The target was the bacterial small ribosomal subunit protein uS17.

Target sequence: MAEPNPPHSQIPPPVPAAYTRGSRKTRTGEVISSSMNKTIVVRTVTRVPHPKFGKIVSQMKKFYVHDEANKAKTGDTVRIMETRPLSKLKRWRLVEIIQK

Starting nanobody, numbered sequentially along the chain: QVQLVESGGGLAKPGGSLRLSCVATGTIVRKYNMGWYRQAPGKDRELVAEILRDGFTAYADSVKGRFTISRDDAKNAVYLQMSDLKSEDTAVYYCNISNLFGDDDYPDSFDYWGQGTRVTVSS

All structures and binding outcomes here were predicted by computer, and none was measured.

The first round made F101D in CDR3, after which the binder showed about the same predicted affinity as the starting design. Phe101 had rested against the target's Tyr64, whereas the aspartate only grazed the target's Lys61 and Lys62. The binder's Ala58 also left Tyr64, while its Leu47 picked up the target's Met36. The aromatic contact seemed dispensable at this stage, but a negative charge near the lysines bought nothing, and Phe101 stayed.

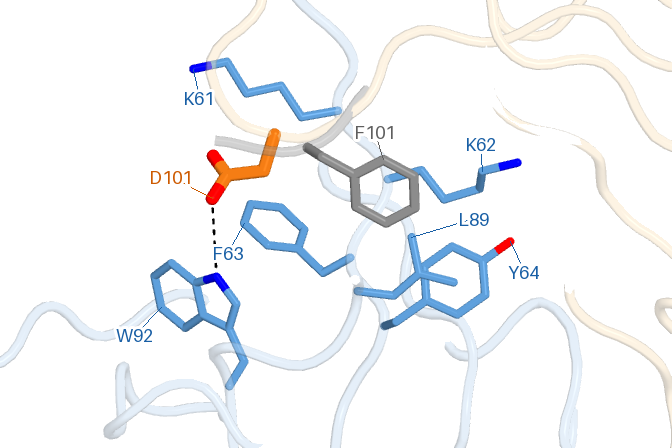
F101D with the target's Lys61, Lys62, Phe63, Tyr64, Leu89 and Trp92, showing the old side chain in gray, the new one in orange and target residues in blue. Throughout, dashed lines are the polar contacts of just the one model drawn; the text follows the consensus of the predictions, so the two can differ.

Y106A, also in CDR3, was examined next, and predicted binding was essentially unaffected. Tyr106 had hydrogen-bonded through its backbone to the target's Gln59, while alanine made no lasting contact. Elsewhere, the binder's Ser98 gained a hydrogen bond to the target's Lys62, and its Phe101 slipped off the target's Tyr64. The tyrosine ring apparently contributed little, though it was retained.

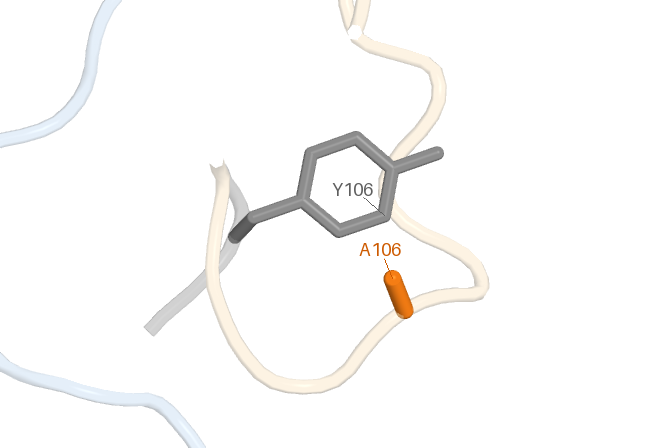
Y106A, with the old binder laid onto the new pose and no target residue near enough to draw.

There was reason to expect that D104S would make binding neither stronger nor weaker. The backbone of Asp104 in CDR3 had bonded to the target's Lys61, and serine merely brushed that lysine and Gln59. Neither the bond nor the charge appeared essential, and the mutation was set aside.

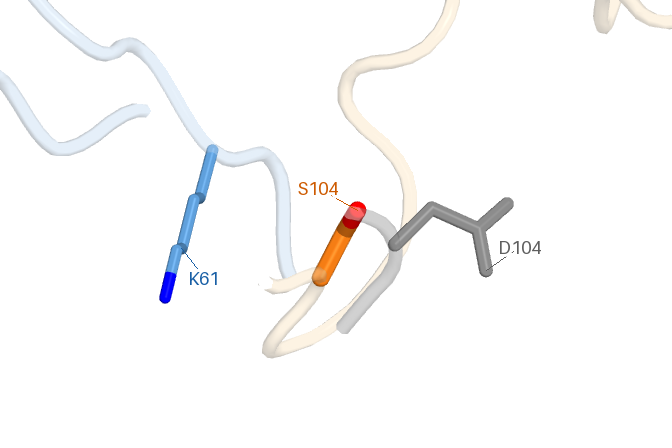
D104S beside the target's Lys61.

Judged against the best design so far, still the starting sequence, A58Y diminished predicted binding. Ala58 in CDR2 had packed against the target's Tyr64, and with tyrosine there the binder could not be placed reliably. I suspect that a space suited to a methyl group could not take a whole ring.

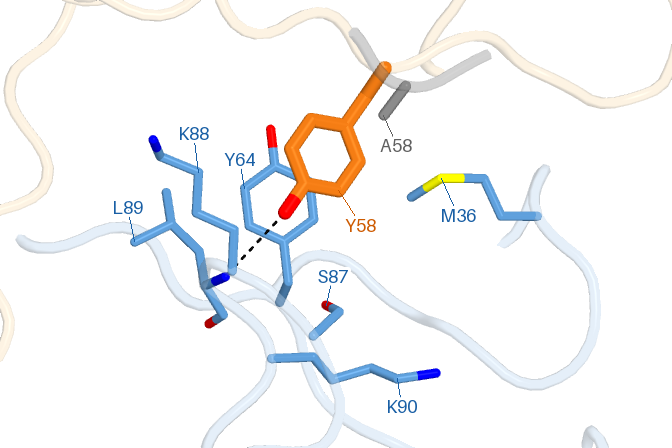
A58Y among the target's Met36, Tyr64, Ser87, Lys88, Leu89 and Lys90.

The model suggested that E50V hindered recognition of the target. Glu50 in CDR2 had formed a salt bridge with the target's Lys62 and a hydrogen bond to its Tyr64. Valine can do neither, which plausibly explained why no convincing complex emerged.

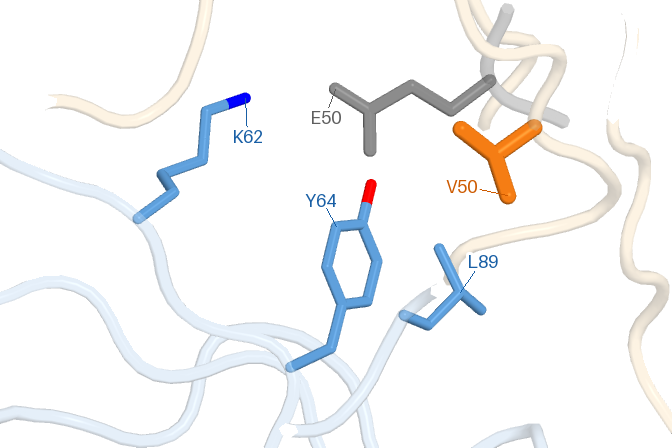
E50V with the target's Lys62, Tyr64 and Leu89.

Checked in silico, Y106N looked like a wash and was not kept. Asparagine preserved the backbone bond to the target's Gln59, although the binder's Ser109 lost its bond to the backbone of the target's Met60, and its Ala58 left the target's Tyr64. As with alanine, the side chain at 106 seemed to matter little.

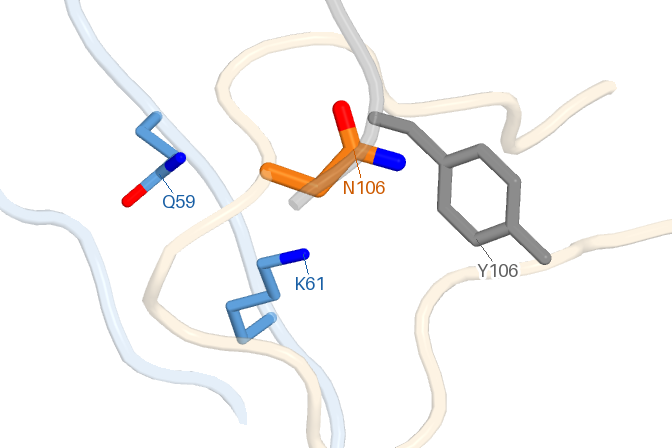
Y106N near the target's Gln59 and Lys61, with the old binder laid onto the new pose.

After Y59V/S98Q/L100Y/F101I, the binder showed a loss in predicted affinity and no dependable pose. Its Tyr59 and Ser98 had only skimmed the target's Met36 and Lys62, respectively. Leu100, however, had lain along the target's Met60, Lys61 and Lys62, with Phe101 against its Tyr64. Reshaping that nonpolar pair may have spoiled the fit, but no single mutation could be blamed.

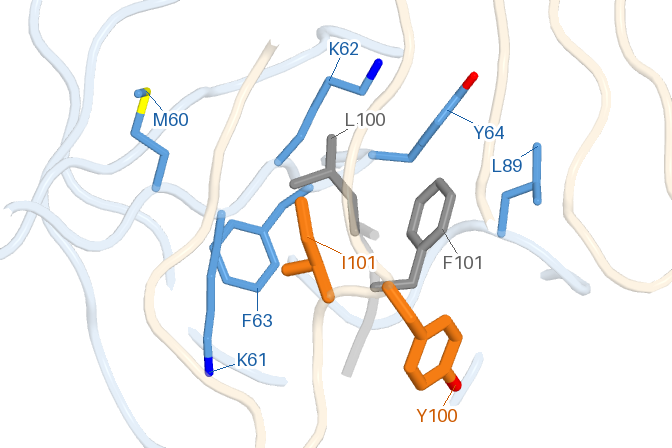
F101I and L100Y laid onto the earlier design's pose, with the target's Met60 through Tyr64 and Leu89.

When E50S was examined, predicted binding was diminished and the placement again became uncertain. Serine is polar, but it is uncharged and probably too short to replace the glutamate's bonds to the target's Lys62 and Tyr64. Taken with valine, this suggested that position 50 needed a carboxylate.

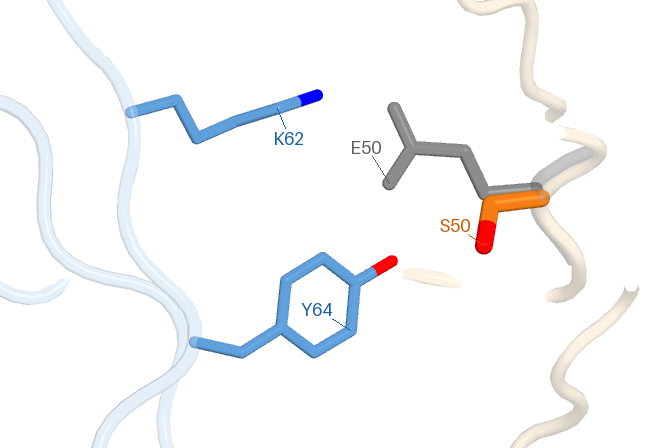
E50S laid onto the earlier design's pose, with the target's Lys62 and Tyr64.

P107V was expected to leave binding about as strong as before. Pro107 in CDR3 had packed against the target's Pro51, whereas valine made only glancing contact with its Gln59. A new salt bridge from the binder's Asp111 to the target's Arg43 may have offset the loss. The proline stayed.

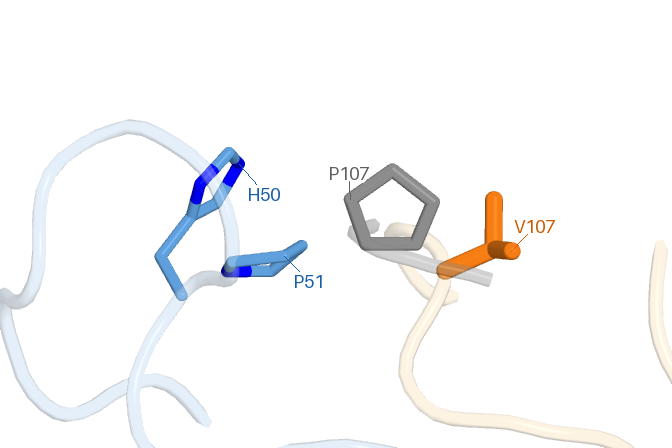
P107V with the target's His50 and Pro51.

Judged against the best design so far, S98G weakened predicted binding and left no trustworthy pose. Ser98 had hardly touched the target's Lys62, so direct contact explained little. Glycine may have loosened the base of CDR3.

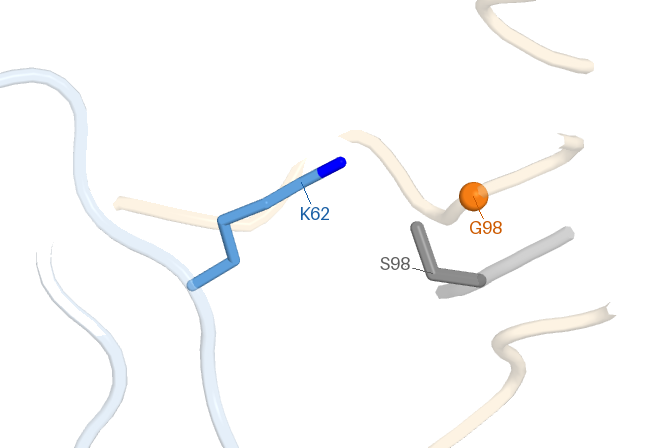
S98G beside the target's Lys62.

The model suggested that Y59W enhanced recognition, and this became the best design so far. Like the tyrosine before it, Trp59 in CDR2 only grazed the target's Met36. The differences lay elsewhere: the binder's Ser98 bonded to the target's Lys62, its Leu100 left the target's Lys61 and replaced Phe101 against the target's Tyr64, and its Asp61 came off Met36. Any benefit was probably indirect, and the contacts did not show how it arose.

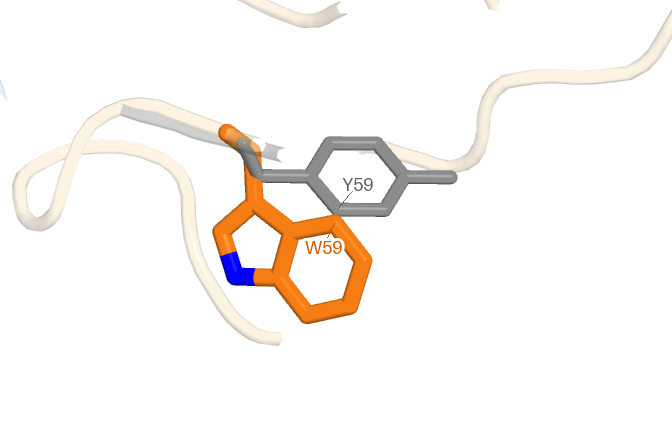
Y59W, with no target residue close enough to draw.

Checked in silico on the Trp59 design, F56R looked like a downgrade. Phe56 in CDR2 had packed against the target's Lys88 and Leu89, and the arginine variant found no reliable pose. Exchanging a nonpolar ring for a positive charge beside a lysine may have been costly in this setting.

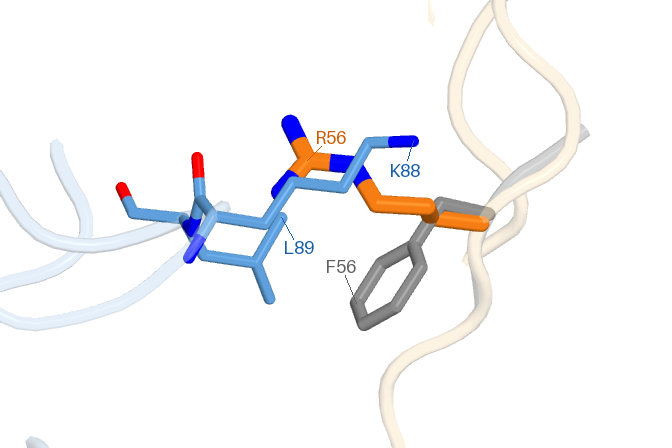
F56R laid onto the earlier design's pose, with the target's Lys88 and Leu89.

After S98N, the binder showed a large loss in predicted affinity relative to the Trp59 design. Ser98 had by now been hydrogen-bonded to the target's Lys62, and asparagine yielded no credible complex. The larger amide perhaps fitted poorly among the groups then surrounding that lysine.

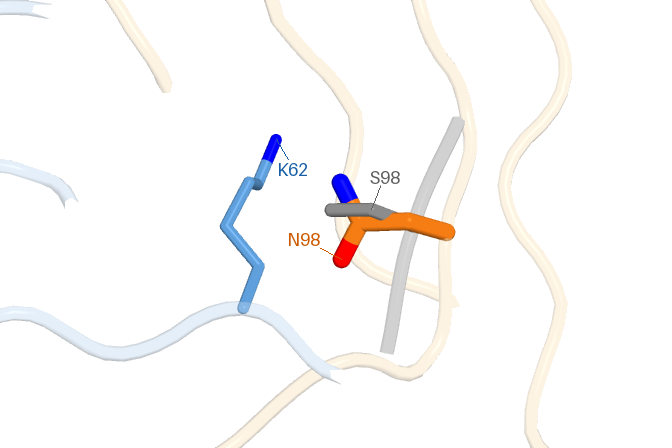
S98N laid onto the earlier design's pose, with the target's Lys62.

N96D was examined next, and predicted binding was diminished, with no secure pose. Asn96, at the start of CDR3, had also hydrogen-bonded to the target's Lys62. An acid might seem a natural partner, but it could have repelled the binder's Glu50, already paired with that lysine, or been costly to bury.

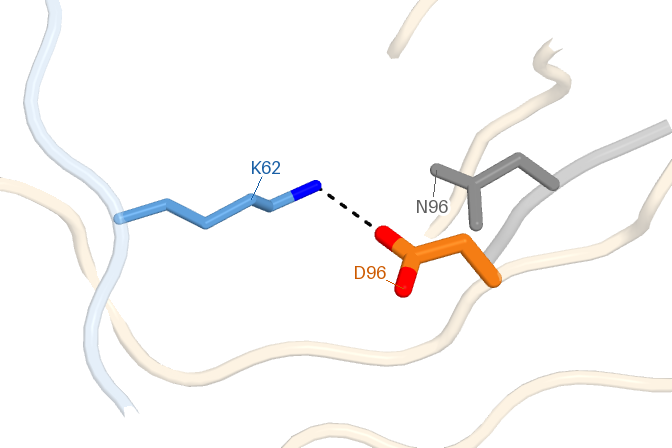
N96D beside the target's Lys62.

There was reason to expect that E50D/S98N/D105P/D111E made binding much stronger, and all four mutations were carried forward with Trp59. The shorter Asp50 kept the hydrogen bond to the target's Tyr64 but gave up the salt bridge to its Lys62. Meanwhile Glu111 in CDR3 bridged to both Arg43 and Lys62 of the target, where Asp111 had reached only Arg43. The binder's Asn96 and Asn98 no longer bonded to Lys62, and Pro105 brushed the target's Gln59 where aspartate had made no steady contact.

The binder's Leu100 now packed along the target's Met60 to Lys62 and formed a backbone-to-backbone hydrogen bond with Lys62, much as neighboring strands do. Contacts with the target's Ile32 and the backbone of its Asn37 were lost. I read this as the lysine changing partners and letting CDR3 settle closer, though no mutation could be credited individually. S98N, so damaging alone, was at least tolerated in this company.

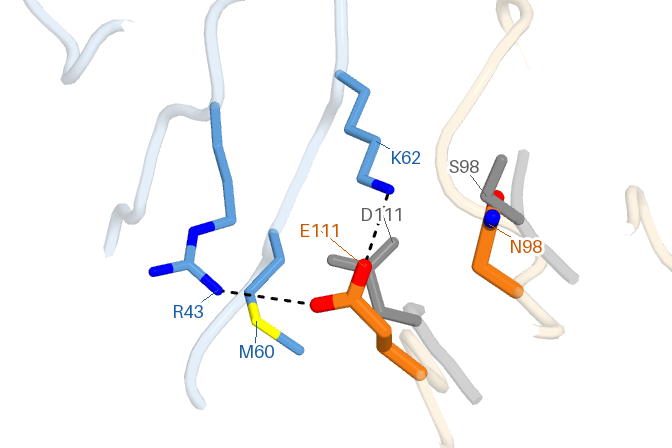
D111E and S98N with the target's Arg43, Met60 and Lys62.

Judged against this new best design, F56Y/L100S/Y106R/S109D greatly diminished predicted binding and gave no reliable placement. Phe56 had packed on the target's Tyr64 and Leu89, and Tyr106 had scarcely met its Gln59. Serine at 100 removed most of the side chain lying along the target's strand, while aspartate at 109 replaced a serine bonded to the backbone of the target's Ser58 and Met60. Either change could have unseated CDR3, but their effects were not separated.

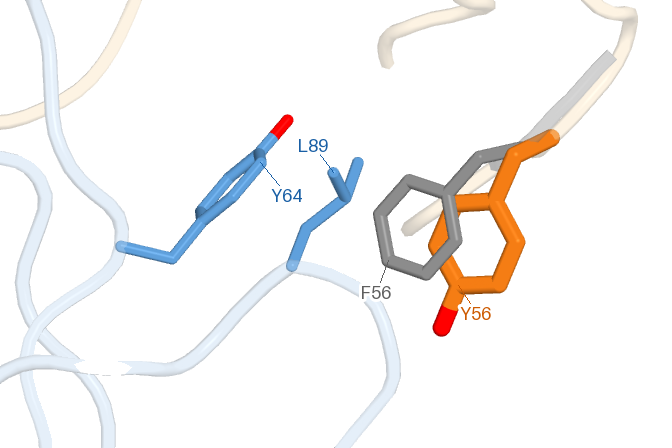
F56Y laid onto the earlier design's pose, with the target's Tyr64 and Leu89.

The model suggested that A58H/L100A/F101L/D104G severely hindered recognition, and the pose could not be trusted. Histidine added bulk where Ala58 had met the target's Tyr64. Both Leu100 and Phe101, the latter by then against the target's Lys62, Phe63 and Tyr64, were trimmed, and glycine replaced Asp104, whose backbone had bonded to the target's Lys61. Crowding, lost packing and added flexibility could all have contributed.

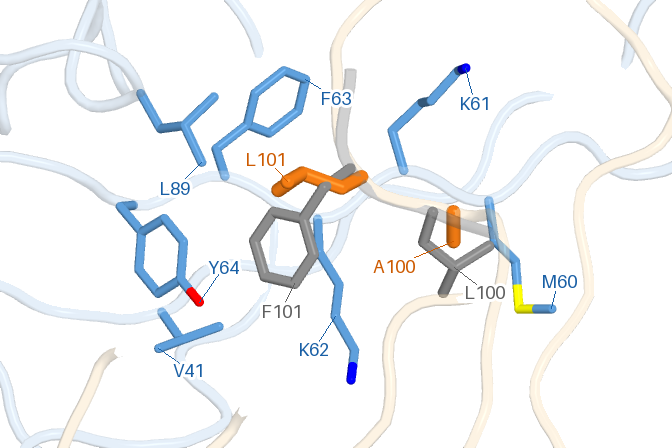
L100A and F101L laid onto the earlier design's pose, with the target's Val41, Met60 through Tyr64 and Leu89.

Checked in silico again, now on the design carrying E50D/S98N/D105P/D111E, F56R looked like an upgrade and was kept. Phe56 had lain against the target's Tyr64 and Leu89. Arginine packed along the target's Lys88 and Leu89 and hydrogen-bonded to the backbone of Lys88, making use of both its aliphatic stem and its polar tip. The binder's Asp50 gained packing on Tyr64 and its Tyr106 regained the backbone bond to the target's Gln59, while its Leu52 left Leu89 and its Asp54 lost a salt bridge to Lys88. Since this mutation had failed earlier, the reorganized interface presumably positioned the arginine more favorably.

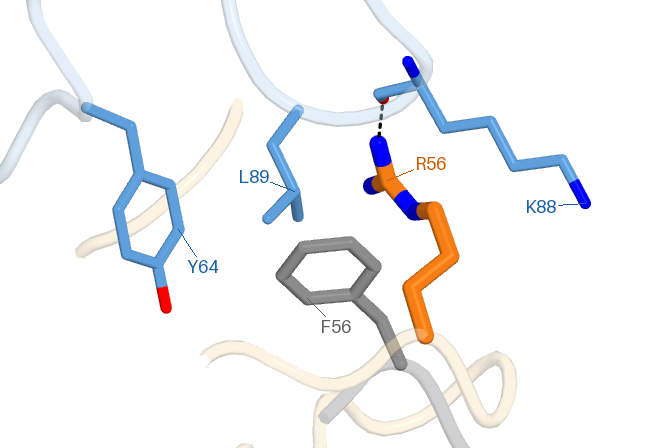
F56R with the target's Tyr64, Lys88 and Leu89.

The best design overall carried E50D/F56R/Y59W/S98N/D105P/D111E, with a confidently modelled interface and far better predicted binding than the start.

Final sequence: QVQLVESGGGLAKPGGSLRLSCVATGTIVRKYNMGWYRQAPGKDRELVADILRDGRTAWADSVKGRFTISRDDAKNAVYLQMSDLKSEDTAVYYCNINNLFGDDPYPDSFEYWGQGTRVTVSS

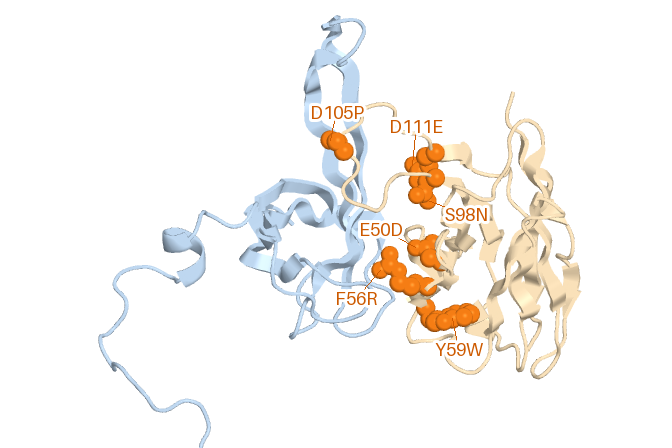
The final complex, with the target in pale blue, the binder in pale orange and side chains that differ from the start as orange spheres.

The predictions favored a binder that ran CDR3 along the target's strand from Gln59 to Tyr64, with backbone hydrogen bonds, nonpolar packing from Leu100 and Phe101, and Ser109 bonded to the backbone of the target's Met60. They favored an acid at binder position 50 for the target's Tyr64, and an acidic partner for its Lys62, ultimately the binder's Glu111. In CDR2 they preferred a small residue at 58, tryptophan at 59 and, only after the interface had reorganized, arginine at 56 against the target's Lys88 and Leu89. The binder's framework residues Leu47 and Asp61 held the region around the target's Ser35 through backbone bonds, though they were never varied.

Binder positions 104, 106 and 107 tolerated the single substitutions tried early on. The predictions disfavored an uncharged residue at 50, bulk at 58, aspartate at 96 and glycine at 98, and every combination that replaced Leu100 fared worse. Asn98 and Arg56 each fared badly in one background yet belonged to the best design, so neither could be judged apart from its neighbors.